# Side-chain replacements in a minibinder against a winged helix regulator

The target is a two component transcriptional regulator of the winged helix family, from Betaproteobacteria.

Target sequence: MHILLIEDDLELGRALQAALKVDGLSSEWRRRAADAPRELDGSAFDCVLLDLSLPDGNGLELLARWRREGSSLPVIVITARSAVEDRLAGLDGGADDFVIKPFATAELISRIRAVLRRSARQASEVWTLGTLSIEPRRHVASLNGEPLELSPREFRLLLELAREPGAVVAKGVLAQKLEPLGDPVDFAAVEVHVSNLRRKIGGAMVHTVRGVGYMLVS

Starting binder sequence: GAADDPERKPEEYPFFDKKGNPRVLPFSVERKDGIFRAFVNKKLTNLPEEEAANALATGAVKAAASRGIEINEDIEMELKKRGDELIIELRKKQ

Here is the predicted structure of the unmutated complex.
């Protein structure tokens, strides 16, 4: 489980990362809203810890943007006790839970695990395409019942193609999804990920439409 | 227009465009000399060229399937451009 922490306080941020690590949770830490991922769905994160008071803006605006763009990723809001309006706005804005500062680390860990359990039950969907089986929210795939060893990029590629089997996904769309910080017109990395995926699931399942993109057929 | 070849058969592909609006792509197909082709005039689509090409590619796959053409590892698919025409070709690999 991989946690995105957005918190500008250095002492708190370090303490939270340490506590998460002790509890077997990995994390990435950002100190500003501008450093947050533009898109949460398809990211490597399973939950966001979001401080509402950020140096470059209100965390509620960031949450609202993610929800408007369709993200259902669990978000736990961190807020000050004196910000009752922020707690109510956080829940109305689509937060899954909130924690009031100062808080016990154990309380936060308990709330993280509760939202992860709820999300895992809702995301127990299994996509089946012939011999291929995908659990999108668990980031697992298997072929003929055998687990596949996919890199994060290869899994995201498979997921994007599997959303609508038989539909062509443009390589520009794949480049954006797989290499969001890369050059949007440089398709070399996409081609490498496609080649690697073909080797692992079989070349017959991933079809190339030269000059357009790729599609998954079963 | 030049796309009114009597050997070309009309097809339609309903889809949602990049903005989420429902659209219908009118296109035409032909099967000649072992090659299946799908055609659209990009100027008549009111879509960016890349989006029109993507929609035509999926439409071509569906139109080929409805005619019993199995899309498998032996089939090459390629976008070609000829003036204002976008063309998706399906042909057997050599």
């Amino acid at each position: 489980m991989h946690i995105l922490l957005i918190e500008d306080d250095l002492e708190l941020g370090r303490a939270l990362q340490a506590a998460l690590k002790v509890d077997g949770l990995s994390s990435e830490w950002r100190r500003r809203a501008a450093d947050a991922p533009r898109e949460l769905d398809g990211s490597a994160f399973d939950c966001v810890l979001l401080d509402l008071s950020l140096p470059d803006g209100n965390g509620l605006e960031l949450l609202a943007r993610w929800r408007r763009e369709g993200s259902s990723l669990p978000v736990i809001v961190i807020t000050a006790r004196s910000a009752v309006e922020d707690r109510l706005a956080g829940l109305d804005g689509g937060a899954d839970d909130f924690v009031i500062k100062p808080f016990a680390t154990a309380e936060l860990i308990s709330r993280i695990r509760a939202v992860l359990r709820r999300s895992a039950r809702q995301a127990s969907e299994v996509w089946t395409l012939g011999t291929l089986s995908i659990e999108p929210r668990r980031h697992v795939a298997s072929l003929n019942g055998e687990p596949l060893e996919l890199s994060p990029r290869e899994f995201r590629l498979l997921l994007e193609l599997a959303r609508e089997p038989g539909a062509v996904v443009a390589k520009g769309v794949l480049a954006q999804k797989l290499e969001p910080l890369g050059d949007p017109v440089d398709f070399a990395a996409v081609e490498v990920h496609v080649s690697n995926l073909r080797r692992k699931i079989g070349g017959a399942m991933v079809h190339t439409v030269r000059g357009v993109g790729y599609m998954l057929v079963s | 227009g030049a796309a009114d070849d009597p050997e070309r058969k009309p097809e339609e592909y309903p889809f949602f465009d990049k903005k989420g609006n429902p659209r219908v792509l009118p296109f035409s197909v032909e099967r000649k000399d072992g090659i299946f082709r799908a055609f659209v005039n990009k100027k008549l689509t009111n879509l960016p060229e890349e989006e029109a090409a993507n929609a035509l590619a999926t439409g071509a796959v569906k139109a080929a399937a409805s005619r019993g053409i199995e899309i498998n590892e032996d089939i090459e698919m390629e976008l070609k451009k000829r003036g204002d025409e976008l063309i998706i070709e399906l042909r057997k690999k050599q």

All structures and outcomes here are computed predictions that have not been verified by measurement.

## Variant 1: p.Lys18Tyr

For binding to the target, p.Lys18Tyr is predicted to be beneficial. Lys18, in a binder loop, has no stable partner, whereas Tyr18 rests against target Val173. The aromatic ring probably offers this nonpolar side chain a better surface than a flexible, charged lysine can. This variant becomes the parent, the design on which further replacements are made and judged.

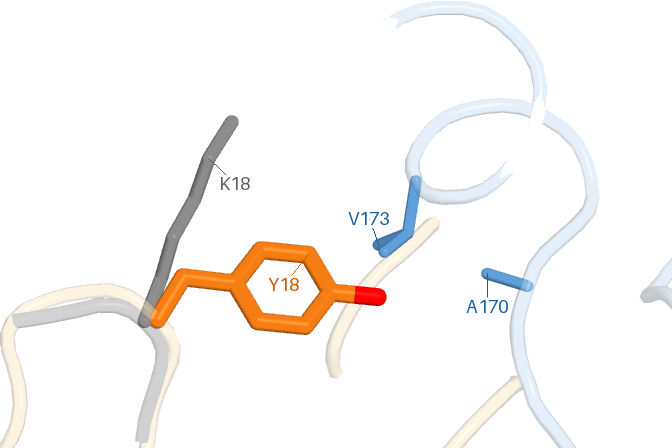
p.Lys18Tyr near target Ala170 and Val173 (blue), with the old side chain gray, the new one orange and the old binder overlaid on the new pose. Dashes in these pictures mark polar contacts in a single prediction; the discussion ignores those that don't recur across predictions.

## Variant 2: p.Asn54Leu

What p.Asn54Leu does, basically, is reduce predicted binding. In binder helix 1, Asn54 hydrogen-bonds to the backbone of target Val168 and Ala170 and touches Val212. Leucine makes only nonpolar contact with the first two, and the binder shifts. Binder Met77 gains contact with target Met215, but Tyr18 leaves target Val173 and Ile75 loses its backbone hydrogen bond to target His207. Leucine's branched bulk may fit poorly here. The parent stays.

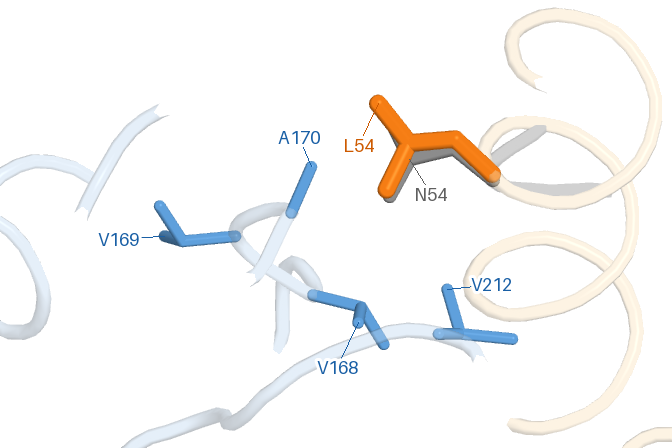
p.Asn54Leu near target Val168, Val169, Ala170 and Val212, with the old binder overlaid on the new pose.

## Variant 3: p.Phe16Lys

Following p.Phe16Lys, predicted affinity increases relative to the parent. Neither side chain at this position in binder strand 1 makes lasting contact with the target, so contacts do not explain the gain. The replacement is carried forward alongside Tyr18.

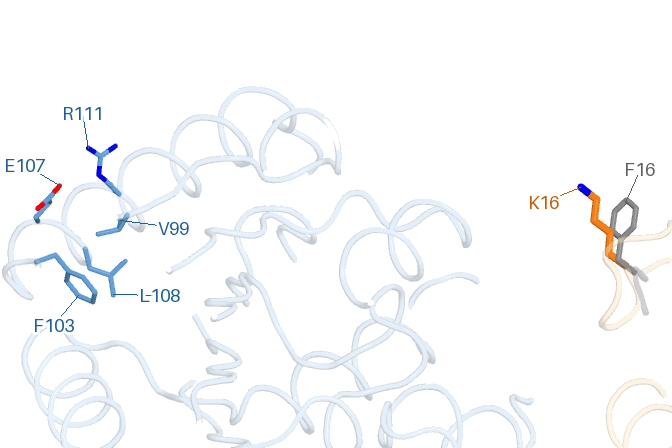
p.Phe16Lys, shown with target Val99, Phe103, Glu107, Leu108 and Arg111.

## Variant 4: p.Tyr18Val

For modelled binding, p.Tyr18Val is harmful. The binder loop loses its contact with target Val173. Valine is nonpolar but short, which suggests that this position needs reach as well as a hydrophobic surface. The parent keeps Tyr18.

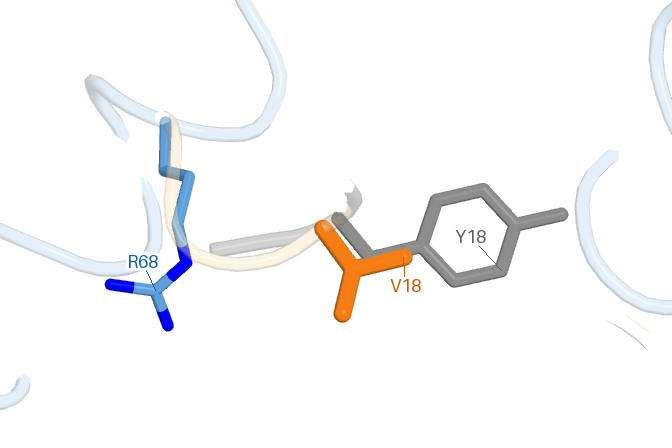
p.Tyr18Val, shown with target Arg68 and the old binder overlaid on the new pose.

## Variant 5: p.Glu73Ser

In essence, p.Glu73Ser leaves predicted binding as it was. Glu73, in a binder loop, only grazes target Ala204 and His207, and serine has no persistent contact. Such a marginal interaction probably contributes little. The parent is unchanged.

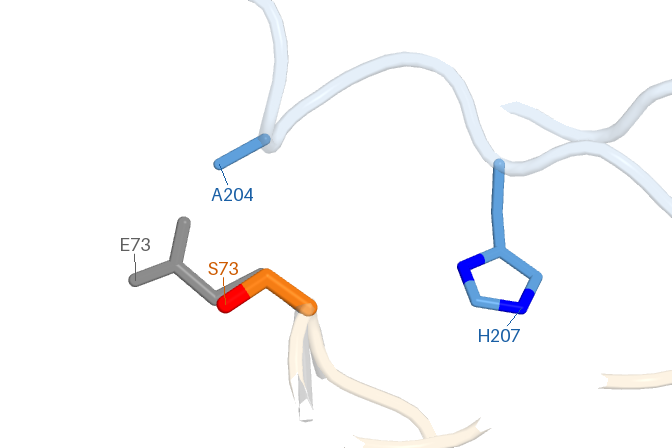
p.Glu73Ser near target Ala204 and His207.

## Variant 6: p.Asn54Leu

Following p.Asn54Leu, now on the parent carrying Lys16, computed affinity decreases. Binder helix 1 trades its hydrogen bonds at this position for packing against target Val168, Val169 and Ala170. Binder Ala57 and Met77 gain contacts with target Val212 and Met215, respectively, while binder Tyr18 and Ile71 lose theirs with target Val173 and Met215. The rearrangement again suggests that leucine is awkward to accommodate, and it is not kept.

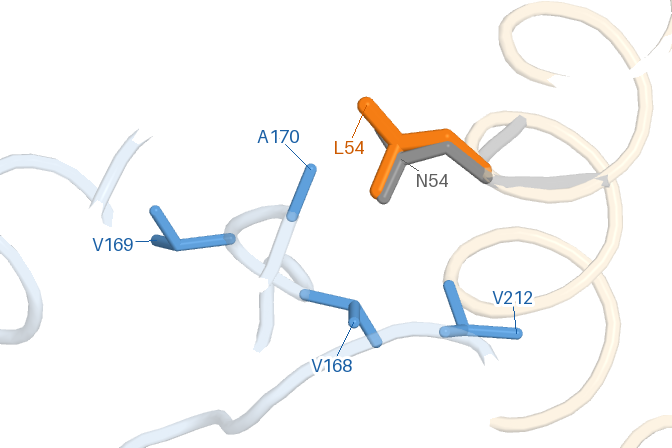
p.Asn54Leu beside target Val168, Val169, Ala170 and Val212, with the old binder superposed on the new pose.

## Variant 7: p.Thr58Glu

For binding to the target, p.Thr58Glu is predicted to be very harmful. Thr58, in binder helix 1, lies against target Ala167 and hydrogen-bonds to the backbone of Val168. With glutamate, the binder cannot be placed reliably, so its contacts are unknown. A longer, charged side chain that cannot donate a hydrogen bond plausibly suits this close approach to the backbone poorly. Thr58 stays.

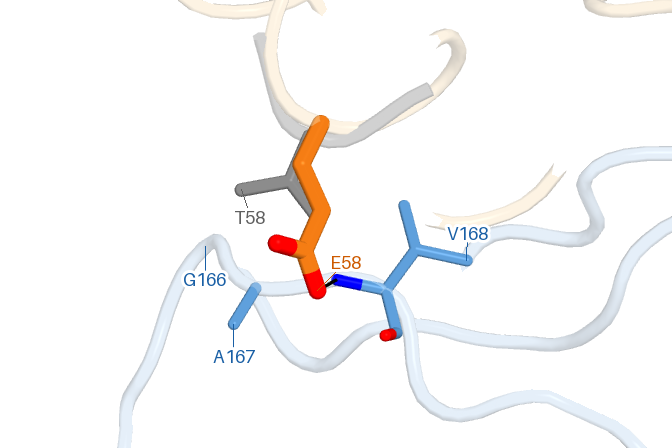
p.Thr58Glu near target Gly166, Ala167 and Val168.

## Variant 8: p.Asn54Ala

What p.Asn54Ala does is boost expected binding. Alanine gives up the hydrogen bonds to target Val168 and Ala170 and only brushes those residues and Val212. Its neighbour in binder helix 1, Ala53, now settles against target Val212.

Both leucine and alanine remove the hydrogen bonds, so their opposite outcomes point to size: a small side chain may let the helix seat more comfortably. This variant becomes the parent.

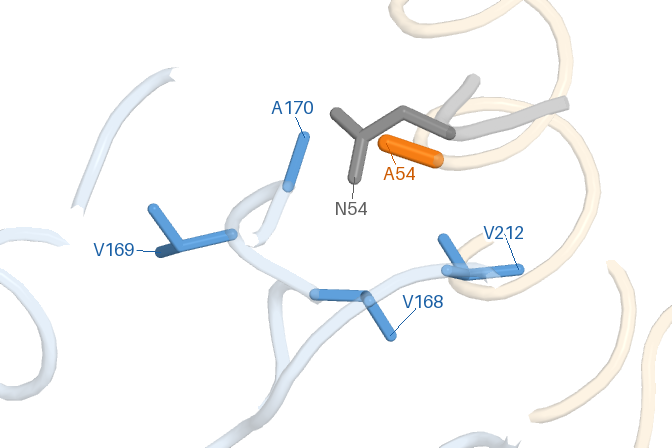
p.Asn54Ala near target Val168, Val169, Ala170 and Val212.

## Variant 9: p.Glu76Gln

Predicted affinity following p.Glu76Gln is maintained. Glu76, in binder strand 4, forms a salt bridge with target Arg210. Glutamine, similar in size but neutral, simply lies against the arginine, so this charge pair appears dispensable. The parent retains Glu76.

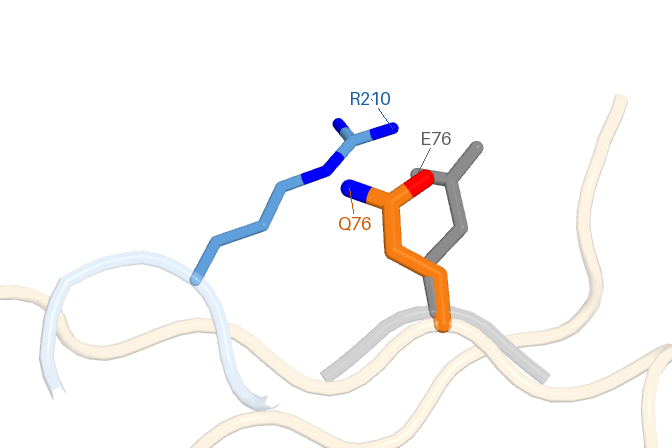
p.Glu76Gln beside target Arg210.

## Variant 10: p.Glu78Trp

For computed binding, p.Glu78Trp is inconsequential. Glu78, also in binder strand 4, both packs against target Arg210 and pairs with its charge. Tryptophan keeps only the packing. Its broad ring may compensate, or the salt bridge may be worth little. The replacement is not adopted.

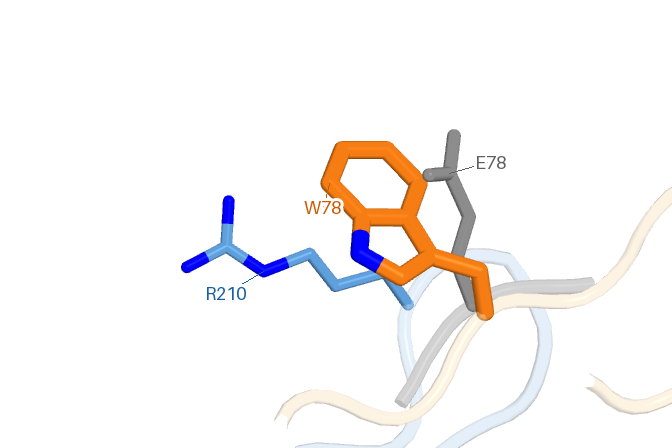
p.Glu78Trp beside target Arg210.

## Variant 11: p.Met77Glu

What p.Met77Glu does is sharply reduce predicted binding. In binder strand 4, Met77 contacts target Val209 while its backbone hydrogen-bonds to that of Arg210. The glutamate variant yields no trustworthy arrangement of the complex. A likely cause is the cost of taking a charge out of water and placing it against a nonpolar surface. Met77 stays.

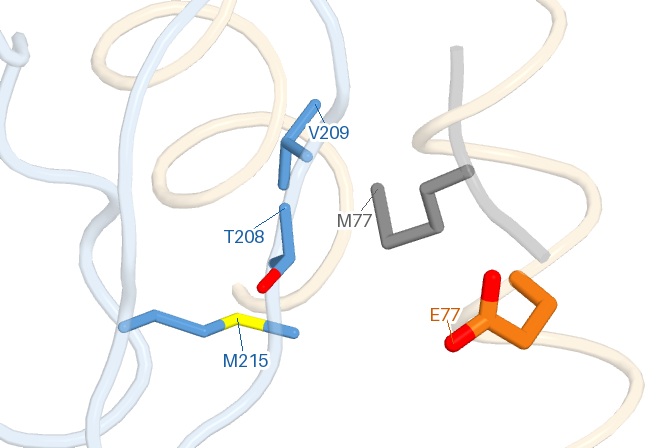
p.Met77Glu near target Thr208, Val209 and Met215, with the variant overlaid on the parent's pose.

## Variant 12: p.Glu76Asp

With the parent as reference, modelled affinity holds steady after p.Glu76Asp. Aspartate is one carbon shorter but still forms the salt bridge from binder strand 4 to target Arg210. Together with the glutamine result, this suggests tolerance for modest changes in length or charge. The parent stands.

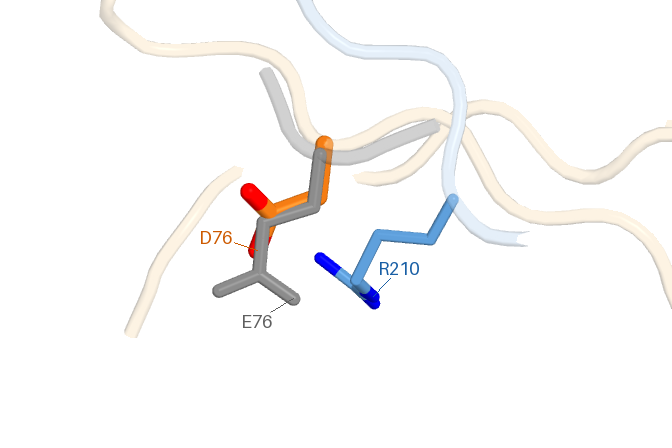
p.Glu76Asp beside target Arg210.

## Variant 13: p.Thr58Ser

For binding, p.Thr58Ser is predicted to make little difference. Serine preserves the hydrogen bond from binder helix 1 to the backbone of target Val168, but lacks threonine's methyl group and loses contact with target Ala167. Set against glutamate, this implies that a small side chain with a hydroxyl is sufficient. The parent keeps threonine.

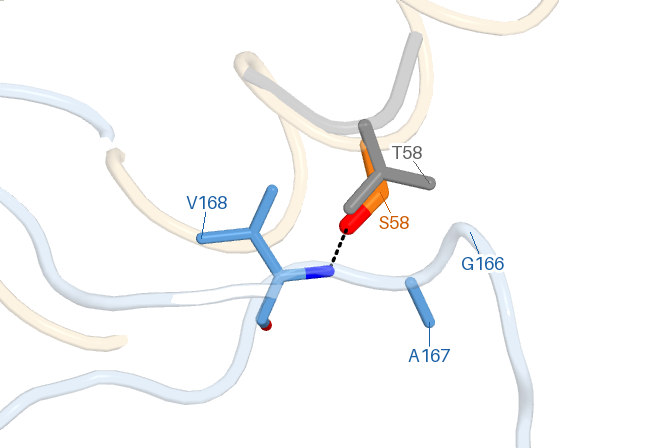
p.Thr58Ser near target Gly166, Ala167 and Val168.

## Variant 14: p.Asn72Ser

Basically, p.Asn72Ser leaves expected binding unchanged. In this binder loop, both polar side chains only skim target His207. Binder Glu73 gains a hydrogen bond to the backbone of target Ala204, without evident benefit. The replacement is not carried forward.

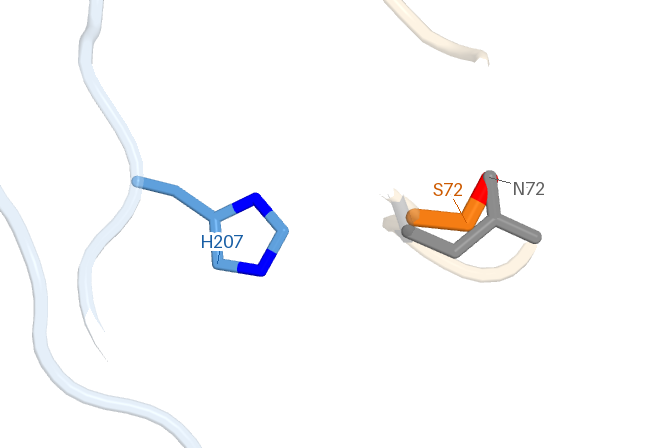
p.Asn72Ser near target His207.

## Variant 15: p.Glu73Asp

Computed affinity following p.Glu73Asp is maintained. In the current parent, Glu73 of the binder loop leans on target Ala204, and the shorter aspartate does likewise. As with serine earlier, side-chain length seems unimportant here. Glu73 remains.

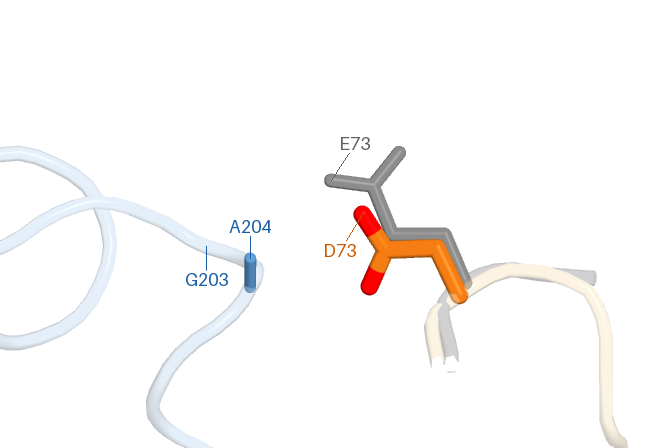
p.Glu73Asp near target Gly203 and Ala204.

## Variant 16: p.Ser28Thr

For predicted binding, p.Ser28Thr is inconsequential. Neither residue, in binder strand 2, engages the target, so the added methyl group presumably has no partner there. The parent is retained.

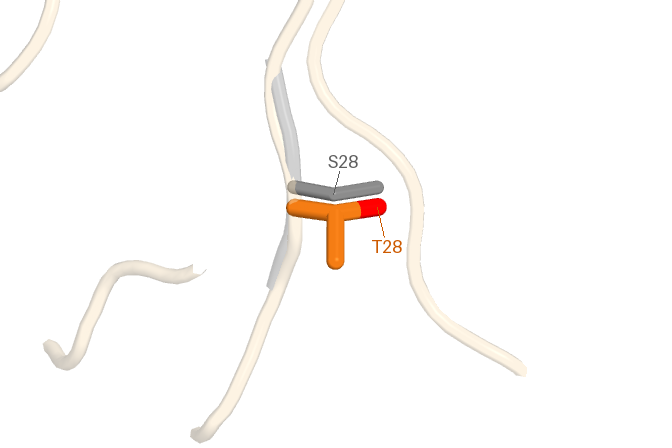
p.Ser28Thr, with no target residue close enough to be drawn.

## Variant 17: p.Leu79Glu

What p.Leu79Glu does is leave modelled binding about where it was. In binder strand 4, both residues form a backbone hydrogen bond with target Arg210 and touch Val212, although glutamate loses contact with Gly211. Binder Glu50, Ala57 and Met77 gain contacts with target Gly172, Val209 and Met215, respectively. The preserved backbone bond and these additions may explain why a charge is tolerated. Leu79 stays.

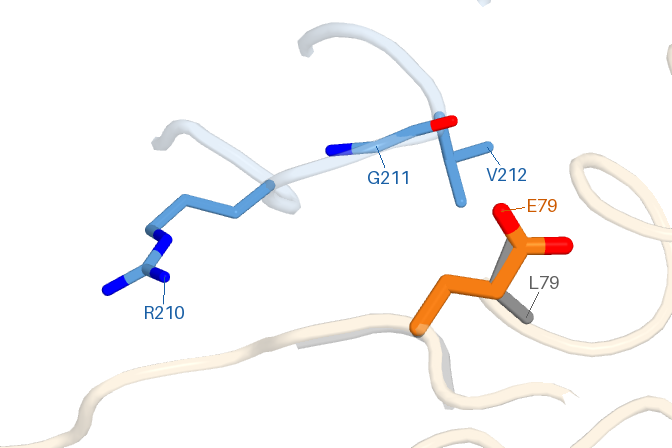
p.Leu79Glu near target Arg210, Gly211 and Val212.

## The resulting design

The best design overall is p.Phe16Lys/p.Lys18Tyr/p.Asn54Ala. It is predicted to bind far better than the starting design, and its interface is modelled with confidence.

Final binder sequence: GAADDPERKPEEYPFKDYKGNPRVLPFSVERKDGIFRAFVNKKLTNLPEEEAAAALATGAVKAAASRGIEINEDIEMELKKRGDELIIELRKKQ

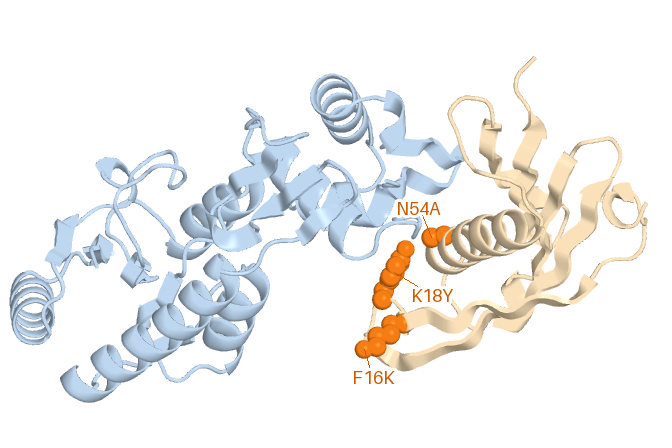
The whole final complex, with the target pale blue, the binder pale orange and the side chains of p.Phe16Lys/p.Lys18Tyr/p.Asn54Ala as orange spheres.

## What this target wants from a binder

The predictions favor an interface carried by binder helix 1 and strand 4. On the helix, Ala53, Ala57 and Val61 meet target Val212, Val168 and Met215, respectively. Small side chains are favored at the tested helix positions: alanine at 54, even at the cost of hydrogen bonds, and threonine or serine at 58, bonding to the backbone of target Val168.

On the strand, binder positions 77 and 79 pair with the backbone of target Arg210, and nonpolar methionine at 77 covers target Val209. Away from the strand, the predictions favor tyrosine at binder position 18, reaching target Val173, and lysine over phenylalanine at 16, for reasons the contacts do not reveal.

Binder positions 28, 72, 73, 76, 78 and 79 tolerate the replacements tried. Either salt bridge to target Arg210 appears expendable, though removing both is untested. The choices to avoid are leucine at binder position 54, valine at 18 and, above all, glutamate at 58 or 77, where predicted binding falls furthest.